Biochemist: What surface does this 63-residue minibinder cover on its target, a bacterial MPN domain-containing protein?

The target sequence is MEAALEIGRRFRDVEVRPDQPKIASAKDVADMLMPQMRDLKTEVFKVVYLNSNNRIIDVGNAATGTVNQAMPIVREIIHTALQKFAAAIICVHNHPSANIAPSPEDKKFTGELSAAGKLMGIKVLDHIIIGDNNYFSFTDEGLMV

The starting binder is MSEEELRRELRRLARRLRRIREDLRRTGDLEGFVERFWDMFEELIKVVTSEEIFELFERILEQ

In silico complex, binder last:
């Protein structure tokens, strides 16, 4: 059992090249990223960059492991989105605790990212928190600004 | 802050953002743009304390 779980985790950790699937829901993003993210022992932040047709341009890491519990830097996310000509983005991170409720810091970050994106013409479609085989979506819960 | 002072600050920030956007169009300097945008944005979020005020700023910006 334990060896099989480890092999499964390593297989899921193989980098998947950006493929241009169309994103229609939080479930689409969670299905893509949960295998990579649910078993991590630290918080990892990813950003899904989308074109104007909601197709994935790229998936990148937003938090560089600079400080424990540090939120990603909104300015850097916006800069990267502009460089990639993204029309929209989705922010995704895991909670190693498996508690998918957003923290006050998650909510503050989401609001700031959304406001900055809006001013820049970049839609922040969702913020998704990955737990253990479940997820929280700000959009699904009516919390996106 | 009085309503008149609020509107004056929002107009000042809107003019600054327009200049920053125009400078990007003229020069293509994305790194400089992001720095100046972020400096302006940090000021904006101190003034914009509610969704209603953010909507007012957007209307002013579009003028």
């Amino acid at each position: 059992m334990e060896a099989a779980l480890e092999i499964g985790r390593r297989f899921r950790d193989v980098e998947v090249r950006p493929d241009q699937p169309k994103i229609a829901s939080a479930k689409d993003v969670a299905d893509m990223l949960m295998p990579q993210m649910r078993d991590l022992k630290t918080e990892v932040f990813k950003v899904v960059y989308l074109n104007s047709n909601n197709r994935i341009i790229d998936v990148g890491n937003a938090a560089t492991g600079t400080v424990n519990q540090a939120m990603p830097i909104v300015r850097e996310i916006i800069h990267t989105a502009l460089q990639k000509f993204a029309a929209a983005i989705i922010c995704v991170h895991n909670h190693p605790s498996a508690n998918i409720a957003p923290s006050p810091e998650d909510k503050k970050f989401t609001g700031e990212l959304s406001a900055a994106g809006k001013l820049m013409g970049i839609k922040v479609l969702d913020h998704i928190i990955i737990g253990d085989n479940n997820y929280f979506s700000f959009t699904d819960e009516g919390l996106m600004v | 802050m009085s309503e008149e002072e609020l509107r004056r600050e929002l107009r000042r920030l809107a003019r600054r953002l327009r200049r920053i956007r125009e400078d990007l169009r003229r020069t293509g300097d994305l790194e400089g743009f992001v720095e100046r945008f972020w400096d302006m944005f940090e000021e904006l979020i101190k003034v914009v304390t509610s969704e209603e005020i953010f909507e007012l700023f957007e209307r002013i910006l579009e003028q």

Structural biologist: It covers a helical patch, where the target's nonpolar V74, L82, A115, A116, L119 and M120 lie alongside R75, H79 and K118. All structures and binding outcomes here are computed from models rather than measured.

Biochemist: Taking the start as our baseline, would L56E be expected to raise or lower binding?

Structural biologist: Raise it, most likely, so this becomes the baseline. Neither residue at this helix 3 position holds a target contact. Elsewhere, binder L24 gains target I7, while binder L30 and F33 lose target Q83 and L82, respectively. These shifts don't clearly explain the gain.

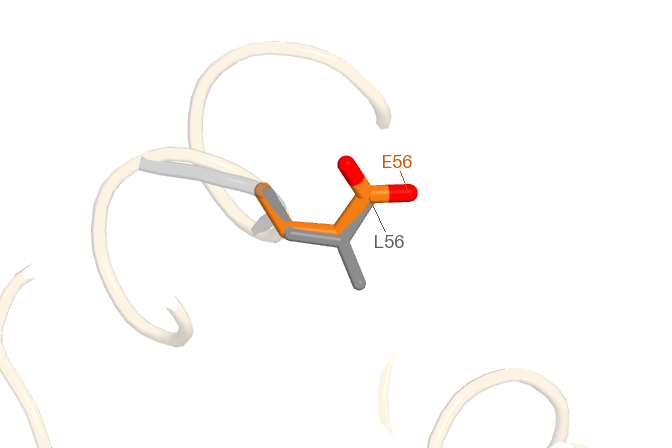
L56E, with no target residue near enough to draw; close-ups show old side chains in gray, new ones in orange and target residues in blue. Dashes in these pictures mark polar contacts in a single prediction; only those that persist from model to model count as bonds in the text.

Biochemist: How would you characterise the effect of M40W?

Structural biologist: Unfavourable: predicted binding suffers. M40, on helix 2, has no lasting target contact, and the mutant cannot be placed reliably. The bulky ring may disturb the binder's own packing.

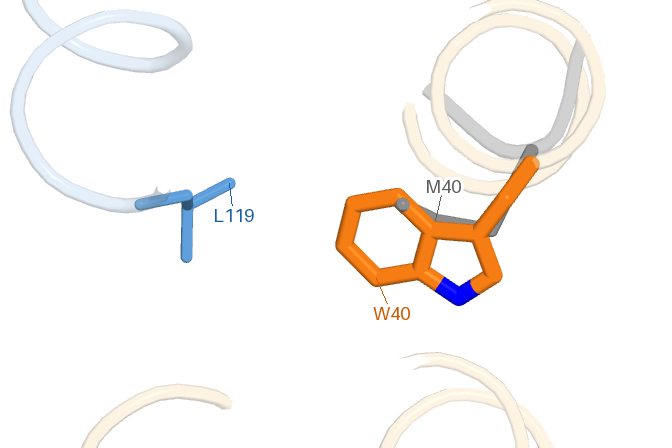
M40W, with target L119.

Biochemist: Is V34E/E58M expected to increase affinity?

Structural biologist: Yes, a large increase is expected, and both mutations join the baseline. On helix 2, V34 rests against target H79, whereas E34 hydrogen-bonds to it. On helix 3, E58 by now only grazes target K118, whereas M58 packs against target L119. Binder L24 loses target I7. Both new side chains plausibly suit their partners, but neither can take sole credit.

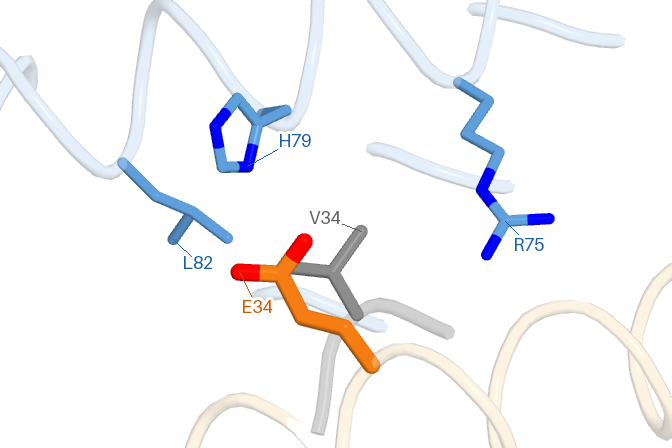
V34E, with target R75, H79 and L82.

Biochemist: Does F57V strengthen or weaken the complex?

Structural biologist: It weakens it greatly, in the prediction. F57, on helix 3, lies against target L119, and the valine design has no dependable pose. Valine is probably too short to replace the ring.

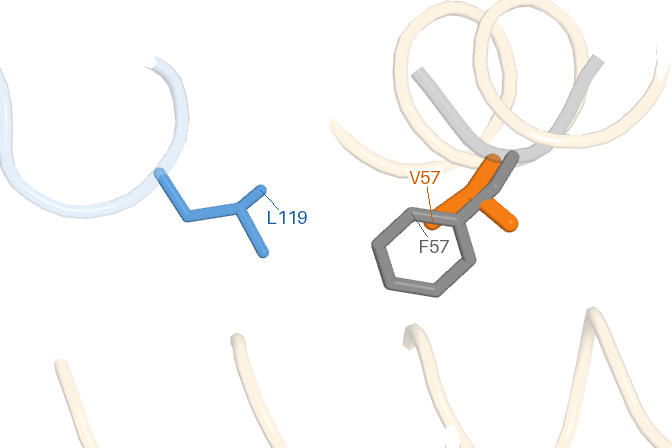
F57V, with target L119.

Biochemist: Relative to the baseline, would E34I raise or lower binding?

Structural biologist: It is expected to lower it sharply. Isoleucine touches target R75 and H79 but cannot keep glutamate's hydrogen bond. Binder E31 picks up a bond to that histidine, while binder W38 loses target I78. A polar partner for the histidine seems most useful at position 34.

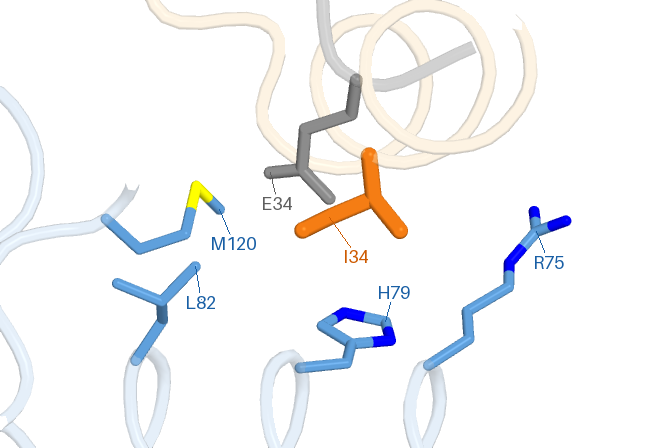
E34I, with target R75, H79, L82 and M120.

Biochemist: What is the effect of F33N/F41N?

Structural biologist: Very unfavourable for predicted binding. On helix 2, F33 covers target M120, and F41 covers target A115, A116 and L119. With two asparagines, the binder's placement is uncertain. Small polar groups presumably suit this greasy patch poorly, though their separate costs are unknown.

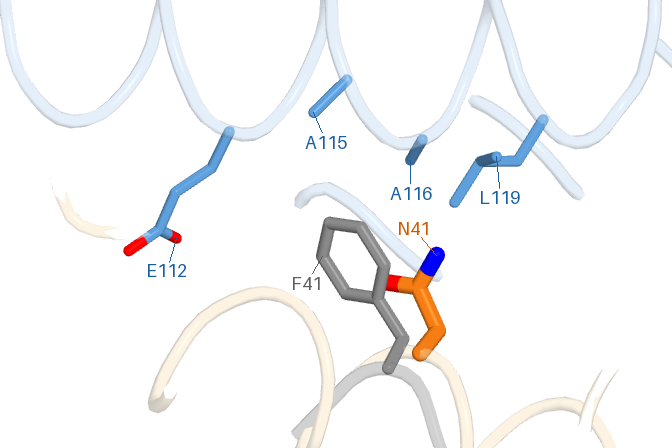
F41N, with target E112, A115, A116 and L119.

Biochemist: Should R21V increase affinity?

Structural biologist: No; essentially no change is expected, and the baseline keeps R21. This helix 1 arginine hydrogen-bonds to the backbone of target L119, while valine makes no persistent contact, so that bond appears dispensable.

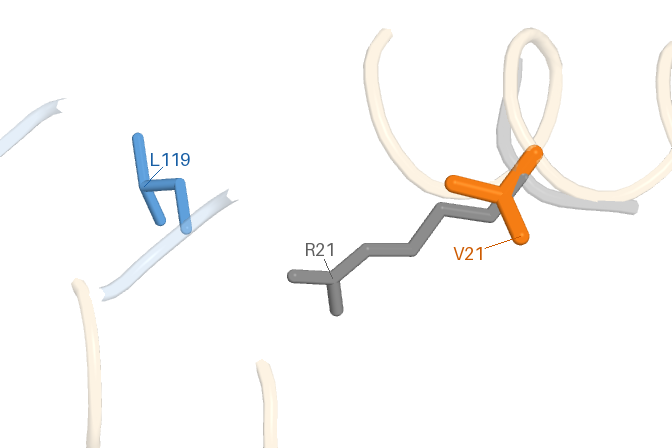
R21V, with target L119.

Biochemist: Is the complex stronger or weaker with W38Y?

Structural biologist: Much weaker, as modelled. From helix 2, W38 spans target V74, R75, I78 and A116, and tyrosine retains only R75. Its single ring apparently cannot cover the nonpolar surface that tryptophan's two rings reach.

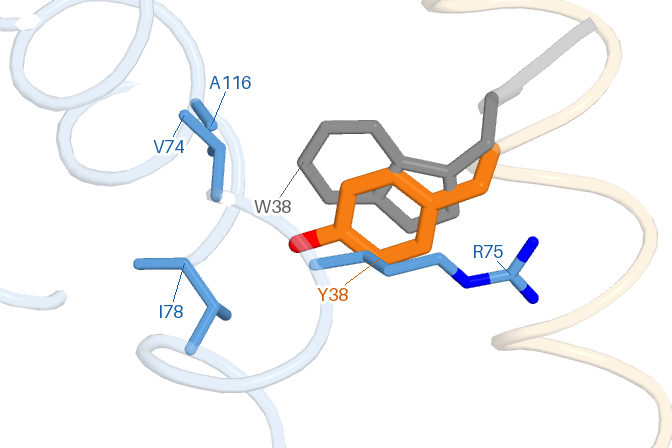
W38Y, with target V74, R75, I78 and A116.

Biochemist: Would F54Y be expected to raise or lower binding?

Structural biologist: Lower it, most likely. F54, on helix 3, sits against target A115, K118 and L119. Tyrosine adds a hydrogen bond to the A115 backbone but loses K118. The bond may not repay the lost packing and the cost of stripping water from a hydroxyl.

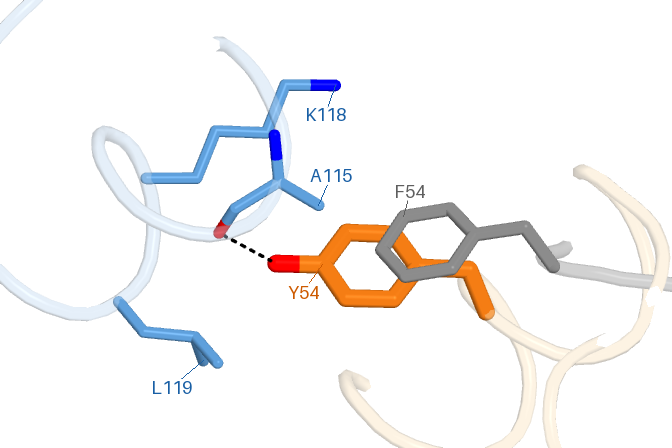
F54Y, with target A115, K118 and L119.

Biochemist: How would you characterise L17F?

Structural biologist: Favourable: predicted binding improves, and the mutation enters the baseline. L17, on helix 1, only brushes target L119, while phenylalanine settles against it, probably thanks to its longer reach. Binder R21 loses its bond to the target backbone, again suggesting that bond matters little.

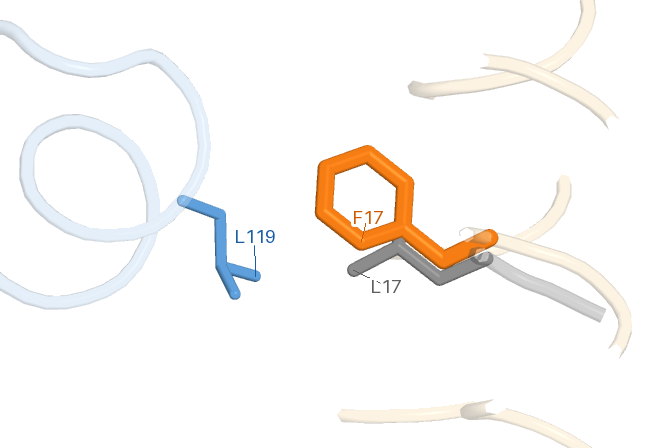
L17F, with target L119.

Biochemist: Is F17E/L44K expected to increase affinity?

Structural biologist: No; a large decrease is expected. F17 leans on target L119, which binder L44 on helix 2 just skims, and the mutant yields no trustworthy pose. Charges here could be costly to bury or could unsettle the binder's core, and either mutation might be responsible.

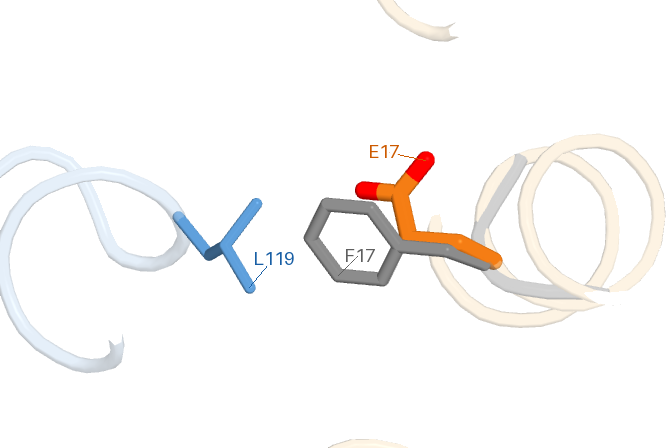
F17E, with target L119.

Biochemist: Does F33M strengthen or weaken the complex?

Structural biologist: It is predicted to weaken it. F33 contacts target M120, and methionine fails to hold that contact. A rigid ring may fill this spot better than a flexible chain, even a hydrophobic one.

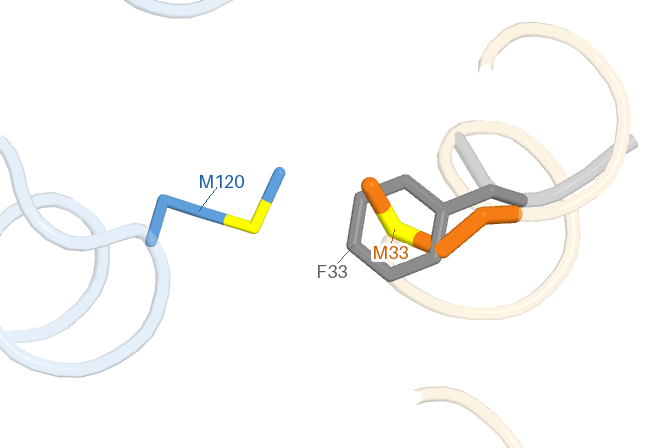
F33M, with target M120.

Biochemist: Would L24F/F57V raise or lower binding?

Structural biologist: Lower it considerably, by prediction. L24, on helix 1, has no stable target contact, and F24 reaches target A4, but V57 gives up the packing on target L119. Whatever the new contact offers, it does not rescue the pair.

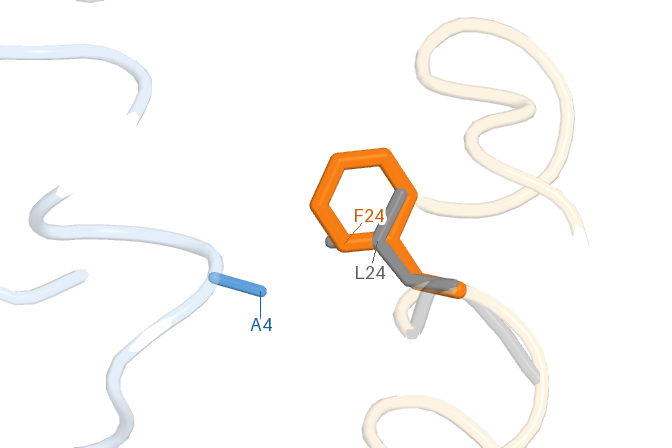
L24F, with target A4.

Biochemist: And the effect of F57V alone, on the present baseline?

Structural biologist: Strongly unfavourable for computed binding. Contact with target L119 disappears again, and a new salt bridge between binder E35 and target R75 does not compensate. F57V could therefore be enough to account for the previous design's decline.

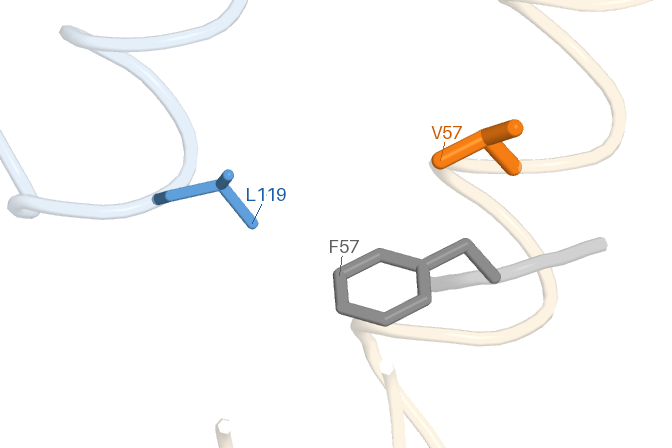
F57V, with target L119.

Biochemist: Should E35W increase affinity?

Structural biologist: No; a decrease is expected. E35, on helix 2, makes glancing contact with target R75, and tryptophan finds no consistent partner. Losing a loose attraction between opposite charges may be the cost.

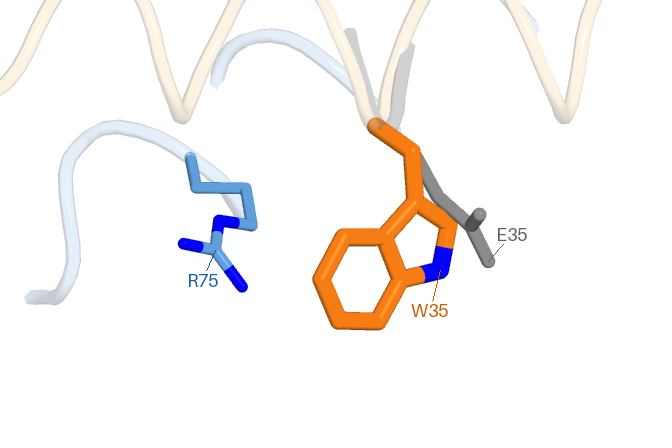
E35W, with target R75.

Biochemist: Does F54N/F57Q strengthen or weaken the complex?

Structural biologist: It greatly weakens the modelled complex. The two rings together cover target A115, K118 and L119, and neither polar replacement stays in contact. The binder shifts: its M58 moves from target L119 to A115, its E62 meets target K118, and its E51 leaves target V145. The rings probably help hold helix 3 in place.

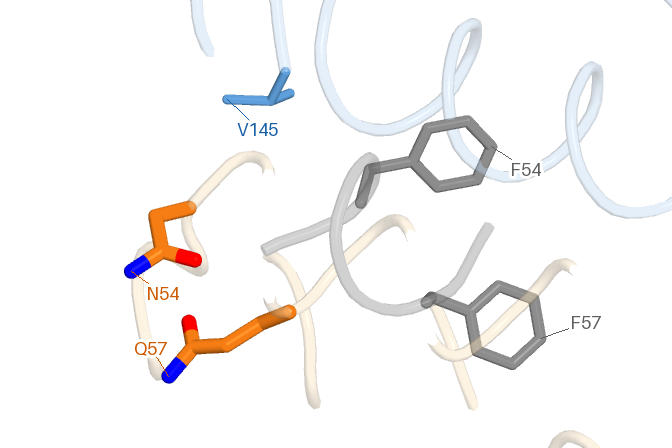
F54N/F57Q, with target V145.

Biochemist: Which design is best overall?

Structural biologist: The one carrying L17F/V34E/L56E/E58M, which is predicted to bind far better than the start and has a confidently modelled interface.

Its sequence is MSEEELRRELRRLARRFRRIREDLRRTGDLEGFEERFWDMFEELIKVVTSEEIFEEFMRILEQ

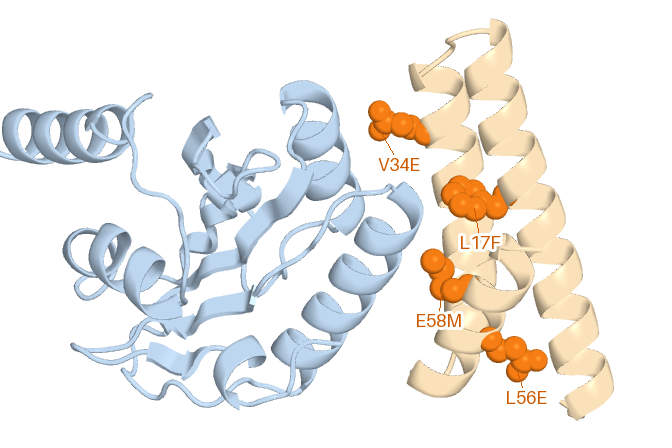
The final complex, with the target pale blue, the binder pale orange and the L17F/V34E/L56E/E58M side chains as orange spheres.

Biochemist: So what does this target want from a binder?

Structural biologist: The predictions favour large hydrophobic side chains around target L119 and M120, supplied by binder F17, F33, F37, F41, F54, F57 and M58. Single mutations support phenylalanine at 17, 33, 54 and 57, while the case for the others rests on contacts or paired mutations. They also favour a broad tryptophan at binder position 38, a glutamate at 34 to bond with target H79, and, for less clear reasons, glutamates at 35 and 56.

They argue against shrinking those rings, adding tryptophan at 35 or 40, or putting polar or charged groups into the hydrophobic cluster. On this surface, a new hydrogen bond or salt bridge is not expected to make up for lost aromatic packing.